# Nanobody substitutions at the surface of a thioredoxin

The surface in question lies around the active-site cysteines of a thioredoxin from an unclassified Coraliomargarita. It is made mostly of loops, bordered by parts of helices and a little of one strand. The binder is a nanobody (VHH). All structures here are computed, and every change in binding is a prediction rather than a measurement.

Target sequence: MKNIHHIQSASELDTIIQHSTQPVVVDYWAPWCGPCKALNPILESAADELGDEAIIAKVNIDEHPQLARKNDVGSIPTLFYFNKGRIRHRSTGITDRSGIVTRVRSYATASEPQAV

Starting nanobody: QVQLVESGGGLVQAGGSLRLSCAASGRSLRDATMGWFRQAPGKERESVAAIVWRDGTTHYADSVKGRFTISRDNSKNTVYLQMNSLKPEDTAVYYCAAAIMESPGSPFMRFYWGQGTQVTVSS

Backbone model:
Amino acid sequence: MKNIHHIQSASELDTIIQHSTQPVVVDYWAPWCGPCKALNPILESAADELGDEAIIAKVNIDEHPQLARKNDVGSIPTLFYFNKGRIRHRSTGITDRSGIVTRVRSYATASEPQAV
Amino acid sequence: QVQLVESGGGLVQAGGSLRLSCAASGRSLRDATMGWFRQAPGKERESVAAIVWRDGTTHYADSVKGRFTISRDNSKNTVYLQMNSLKPEDTAVYYCAAAIMESPGSPFMRFYWGQGTQVTVSS
């Protein structure tokens, strides 16, 4: 079971971030981006392991370039980690499955930590 | 540092043609993807076309397929957008963009943007 959403609008993304009870991982990517393609199977493997523990939202920057610009995405792939509507971390470039899973689980079990 | 300079915009009647150019300087384009985005008044910026520099693979938005052609000239570090059968809906500021790998095997690509060139299509 995968909980992966291919974002169709900025309002859809905001709804997922603000209203989800579990962590949300947002992946900014493009079809022509080699490193983004390499991340895809890693992200799918993480989603399979996480199941309902997380929502993964994919934002194709060819379809949504202003959303990428609004969030200061100057490089791809870029992952944003949210919990309860608040950003916890962002990272640029390919990362491995265990890094994604560990980070998601860390944020899911922490009581509303301050973003500092 | 990468500088992108667009040219070729202007006013044209519906059904007409324009060719946009974007010259890149400051970095090797070997591992780059270059392309065009546009933003119409009151609308969000959208992708138009992209070309992978190394192998010439192209990508187009559905709204421009068959009418627009992207190409490159390696000797001039320049990408072109040939726009045919122009419609009033194509009126926008057109932005050149480049996504460049910082080094071979880089885990990410960085974006660079031009200043934009106005295209106006009168009905």

Residues are numbered sequentially along each chain, without an antibody numbering scheme. Each mutant is made from the running best and compared with it. The first running best is the starting nanobody, which cannot be placed reliably on the target.

## 1. V52I

Binder V52, in CDR2, has no known contacts because the starting pose is uncertain. What does lengthening it to isoleucine do?

The mutant ranks about the same, and V52 stays. The pose remains unresolved, so the extra methyl group cannot be linked to any target residue.

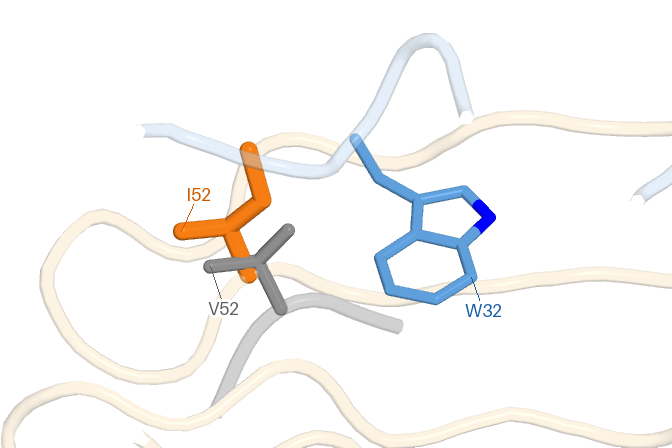
V52I near target W32, with the old side chain in gray, the new one in orange and target residues in blue. Only one of the repeated predictions is pictured each time, with dashes for its possible hydrogen bonds; the text counts only contacts that most of the models share.

## 2. F108N

The partners of binder F108, in CDR3, are also unknown. How does the design fare with a smaller, polar asparagine here?

It ranks worse, and the substitution is dropped. The mutant has no dependable pose either, leaving no contacts to explain the decline.

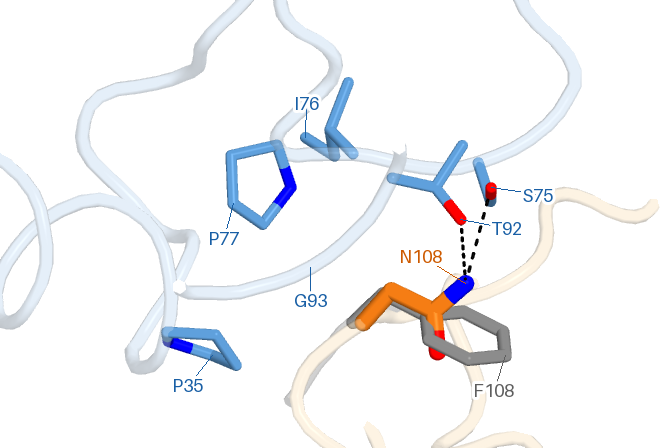
F108N with target P35, S75, I76, P77, T92 and G93.

## 3. A99V/R110H

Neither A99 nor R110 in the binder's CDR3 has an established contact. What happens when the first gains bulk and the second loses most of its charge?

Computed binding goes down, and neither substitution is kept. The binder's placement is still uncertain, and the effects of valine and histidine cannot be separated.

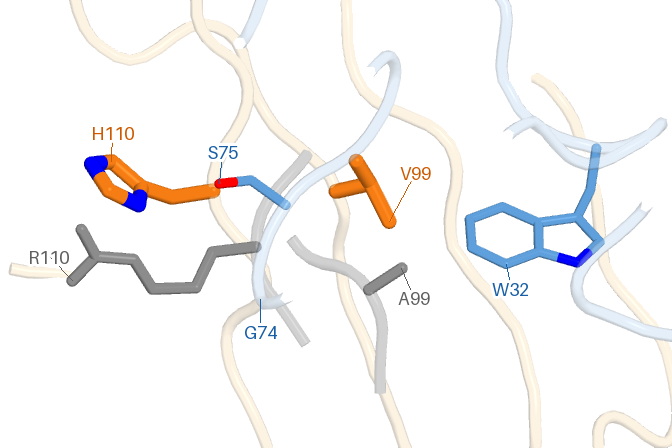
A99V/R110H with target W32, G74 and S75.

## 4. M109V/R110Y

Binder M109 and R110 are CDR3 neighbors with no contacts yet assigned. How do a short, branched valine and an aromatic tyrosine compare with these long, flexible side chains?

The mutant underperforms in silico and is set aside. With no trustworthy pose, the loss cannot be traced to either position.

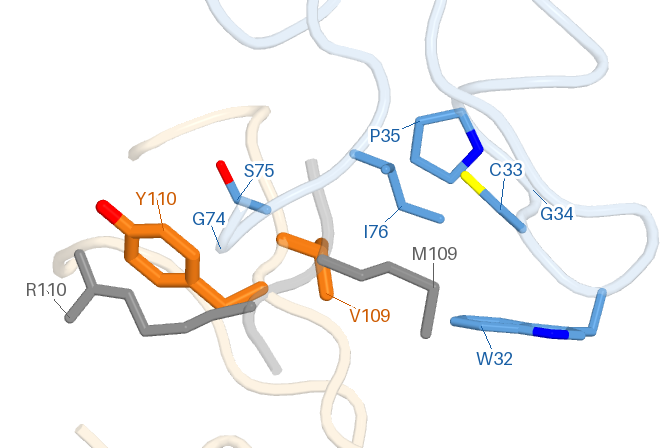
M109V/R110Y with target W32, C33, G34, P35, G74, S75 and I76.

## 5. M109E

What binder M109 touches remains unknown. What follows when this nonpolar side chain alone becomes a negatively charged glutamate?

The mutant is predicted to bind worse, so methionine stays. Charge may be unwelcome here, though an unresolved pose offers no structural support for that idea.

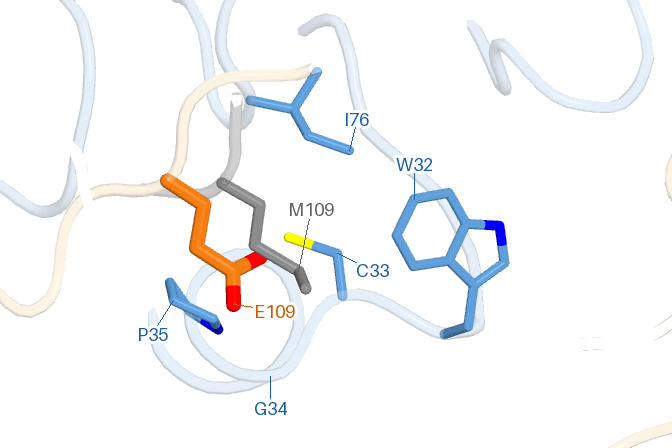
M109E with target W32, C33, G34, P35 and I76.

## 6. F108S

Binder F108 still has no defined partners. What is the effect of exchanging its ring for the small hydroxyl-bearing side chain of serine?

The modelled interface improves greatly, and F108S becomes the running best. A credible pose now appears, with S108 only grazing target P35, S75, I76, P77, T92 and G93. Such light contact suggests that serine helps by leaving room for CDR3 to settle. Polarity alone is an unlikely explanation, since asparagine ranks worse than phenylalanine.

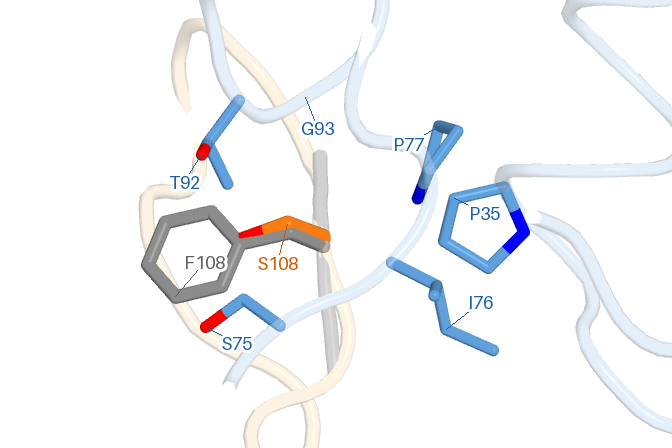
F108S with target P35, S75, I76, P77, T92 and G93.

## 7. T33S/F111Y

Binder T33, in CDR1, rests against target W32. Binder F111, in CDR3, contacts target W32, I61, G74, S75 and I76, with a backbone-to-backbone hydrogen bond to G74. What comes of removing a methyl from the first and adding a hydroxyl to the second?

Computed binding falls, and the running best is unchanged. S33 still meets target W32. Y111 keeps the hydrogen bond and its packing with target W32, I61 and I76, but no longer packs against G74 or S75. A hydroxyl may suit this nonpolar patch poorly, although T33S could also be responsible.

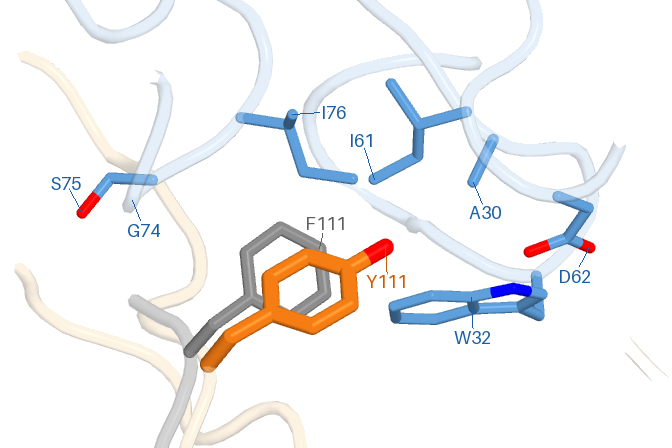
F111Y with target A30, W32, I61, D62, G74, S75 and I76.

## 8. T33P

Binder T33 lies against target W32. How does proline, which restricts the CDR1 backbone, perform in its place?

The mutant ranks worse and is not carried forward. P33 keeps the contact with target W32, and binder V52 now reaches that tryptophan too. The contacts do not explain the drop.

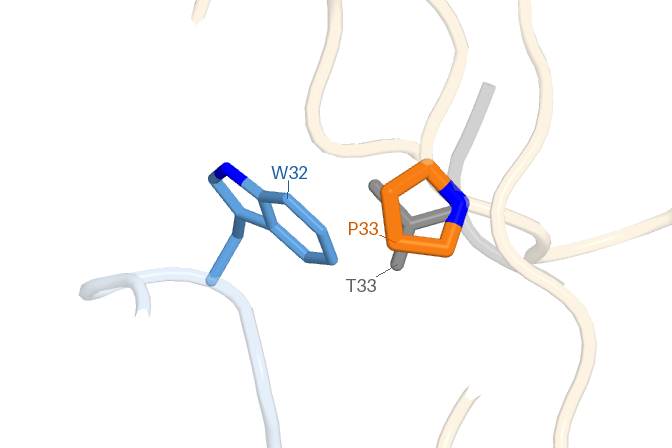
T33P beside target W32.

## 9. A50L/F111L

Binder A50, in CDR2, has no steady contact, while F111 lies against target W32, I61, G74, S75 and I76. What happens when both become leucine?

This mutant outperforms the running best in silico and replaces it. L50 reaches target W32. L111 gives up W32 and S75 but retains I61, G74, I76 and the backbone hydrogen bond to G74. Framework residue E44 of the binder loses contact with target Q66. The leucines may share the nonpolar surface more comfortably, but this mutant cannot apportion the credit.

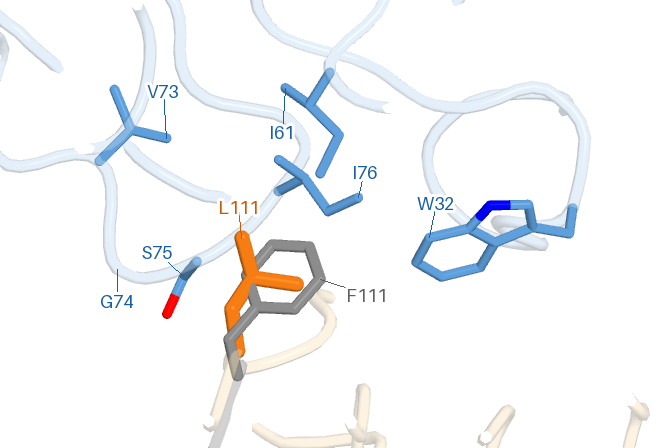
F111L with target W32, I61, V73, G74, S75 and I76.

## 10. T33L

In the new running best, binder T33 still touches target W32. What does a larger, wholly nonpolar leucine do there?

The modelled interface deteriorates, and T33L is discarded. L33 contacts the same tryptophan and gains no other partner. Its extra bulk may be hard to accommodate, though the contacts themselves show no cause.

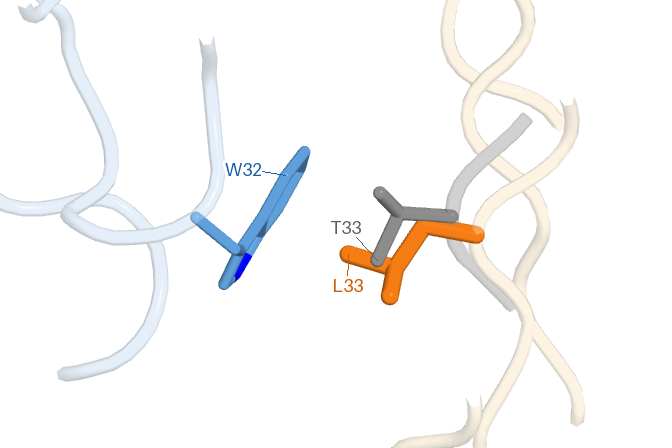
T33L beside target W32.

## 11. T33P

Binder T33 sits against target W32, in a design that now carries L50 and L111. How does proline fare in this setting?

Computed binding goes up, and T33P joins the running best. P33 stays on target W32, binder V52 gains contact with it, and binder L50 shifts from W32 to target D62. Framework S47 of the binder forms a hydrogen bond to the D62 backbone. In CDR3, S106 loses its hydrogen bond to the backbone of target I94, and P107 leaves target P35.

The same substitution ranks worse in mutant 8, so its value depends on A50L, F111L or both. A compact, rigid ring may help only when its neighbors can repack around the tryptophan.

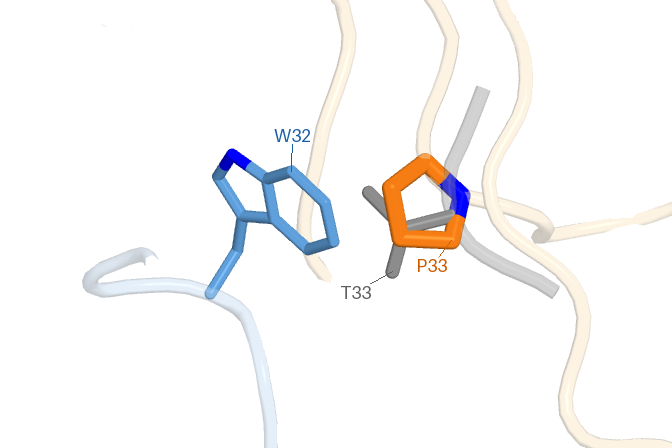
T33P beside target W32.

## 12. S108D

Binder S108 brushes target P35, S75, I76, P77, T92 and G93. What is the result of placing an aspartate there?

The mutant is predicted to bind worse, and serine remains. D108 leans on target S75 and hydrogen-bonds to it, while binder W53 loses contact with target P31. The new bond may not repay the cost of fitting a larger, charged group among uncharged residues. Serine is the smallest residue tried here, and the most favored.

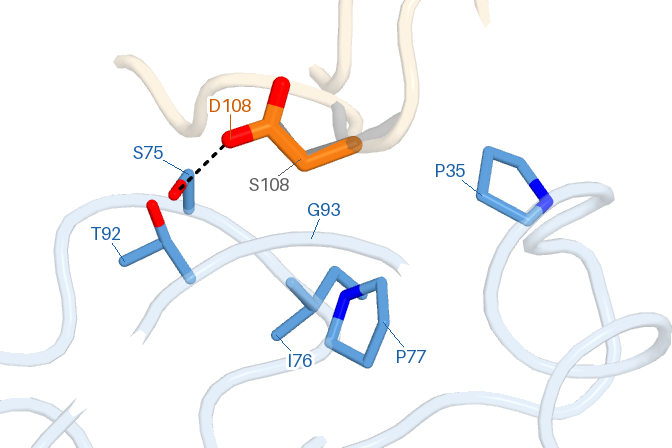
S108D with target P35, S75, I76, P77, T92 and G93.

## 13. S108D/L111D

Binder S108 makes only glancing contacts, while L111 nestles against target I61, G74 and I76 and bonds to the G74 backbone. How does the design respond to aspartate at both positions?

It ranks far worse, and both substitutions are rejected. The binder can no longer be placed with confidence. S108D alone causes a smaller loss, so L111D probably adds to the damage by bringing a charge toward the target's isoleucines.

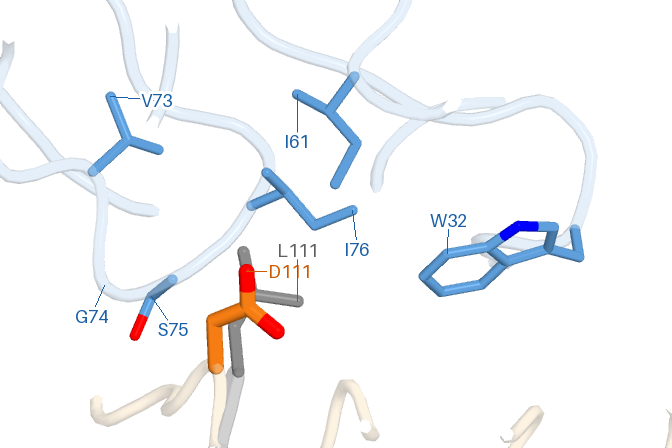
L111D, with the mutant laid onto the earlier design's pose, near target W32, I61, V73, G74, S75 and I76.

## 14. L50Y/R110K

Binder L50 contacts target D62, and binder R110 just skims target G74 and S75. What changes with an aromatic ring at 50 and a different positive side chain at 110?

The mutant underperforms in silico, leaving the running best as it is. K110 keeps the same light contacts. Y50 touches target W32 as well as D62, and binder L111 also reaches W32. However, binder W53 leaves target P31 and W32, and binder S47 loses its bond to the D62 backbone. Tyrosine may displace its neighbors, but its effect is not isolated from that of lysine.

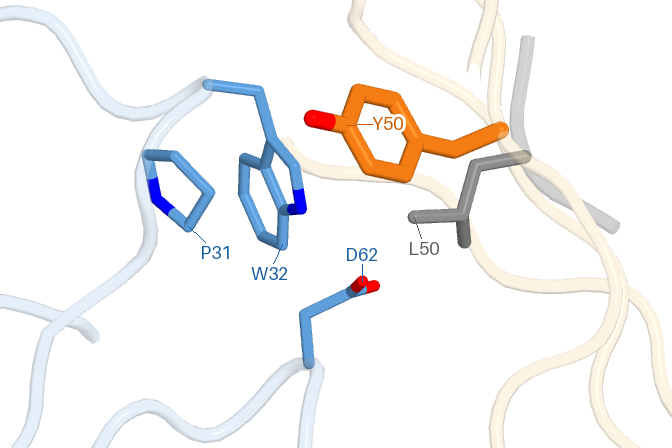
L50Y with target P31, W32 and D62.

## 15. D31Y

Binder D31, in CDR1, makes no lasting contact with the target. What does a tyrosine do at this position?

Computed binding goes down, so D31 is retained. Y31 finds no steady partner either. Meanwhile binder V52 loses target W32, and binder W53 loses both P31 and W32. The effect is probably indirect, with a change in CDR1 unsettling the adjacent CDR2.

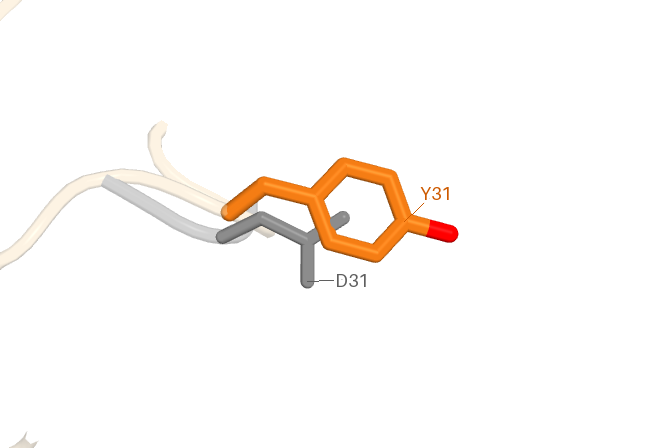
D31Y, with no target residue close enough to be drawn.

## 16. L111F

Binder L111 touches target I61, G74 and I76, and its backbone bonds to G74. What happens when the original phenylalanine returns, now alongside P33 and L50?

The modelled interface deteriorates sharply, and leucine stays. F111 keeps those contacts and adds target W32 and S75. Binder S106 regains its bond to the backbone of target I94, and binder P107 trades target G93 for P35. A broader set of contacts is thus no guarantee of a better ranking. In this background, the ring may crowd the residues gathered around target W32.

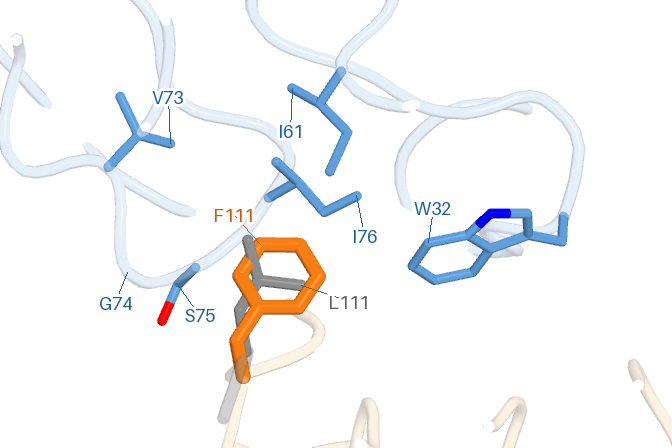
L111F with target W32, I61, V73, G74, S75 and I76.

## 17. L111A

Binder L111 again starts out against target I61, G74 and I76. What is the effect of trimming it to alanine?

The mutant is predicted to bind far worse and is not kept. No reliable pose remains. Alanine could in principle make the same backbone hydrogen bond, so the loss suggests that nonpolar bulk is needed to hold this part of CDR3 in place.

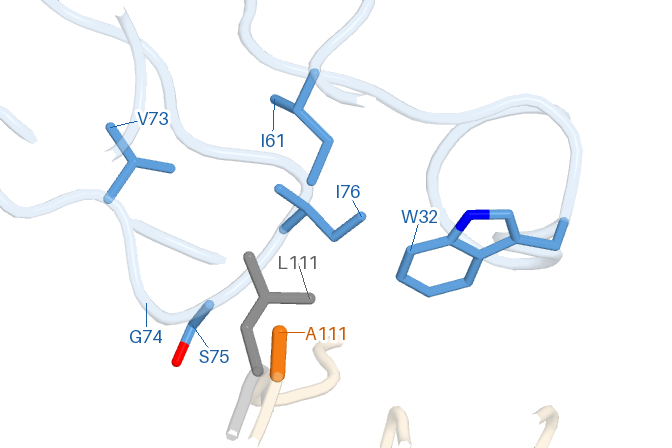
L111A with target W32, I61, V73, G74, S75 and I76.

## The final design

The best design overall is mutant 11, which carries T33P/A50L/F108S/F111L. It ranks far better than the starting nanobody, and its interface is predicted with moderate confidence.

Final nanobody: QVQLVESGGGLVQAGGSLRLSCAASGRSLRDAPMGWFRQAPGKERESVALIVWRDGTTHYADSVKGRFTISRDNSKNTVYLQMNSLKPEDTAVYYCAAAIMESPGSPSMRLYWGQGTQVTVSS

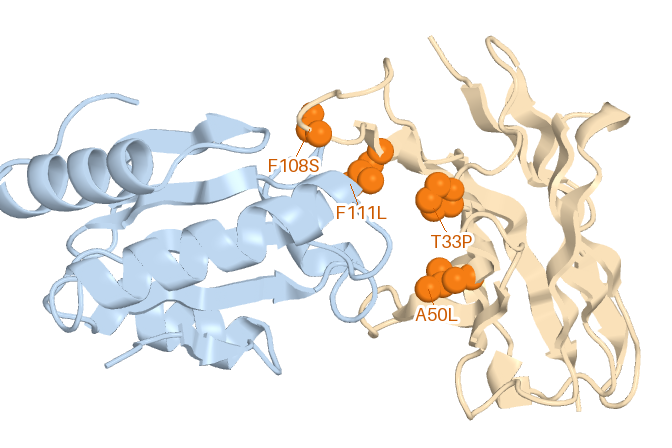
The whole final complex, with the target in pale blue, the binder in pale orange and side chains that differ from the start as orange spheres.

## What this target wants from a binder

The predictions favor nonpolar side chains around target W32, supplied by binder P33, V52, W53, A99 and M109. Binder W53 also covers target P31, and M101 and M109 meet target P35. Proline at 33 is favored only once L50 and L111 are present.

CDR3 holds on through backbone hydrogen bonds, from binder P107, M109 and L111 to target I94, I76 and G74, respectively. Here the predictions favor a small, uncharged residue at 108 and a medium-sized aliphatic one at 111, against target I61 and I76.

Binder L50 and S47 engage target D62, while framework residues F37, E44, R45 and W113 line the helical stretch holding target P65, Q66 and R69. Binder R45 lies near the like charge of target R69, a possible weakness that remains untested.

The predictions disfavor phenylalanine, asparagine or aspartate at binder position 108, leucine at 33 and tyrosine at 31. At 111 they disfavor phenylalanine, alanine and probably a negative charge. They also caution against substitutions that gain a local contact while pulling binder W53 away from the target's P31 and W32.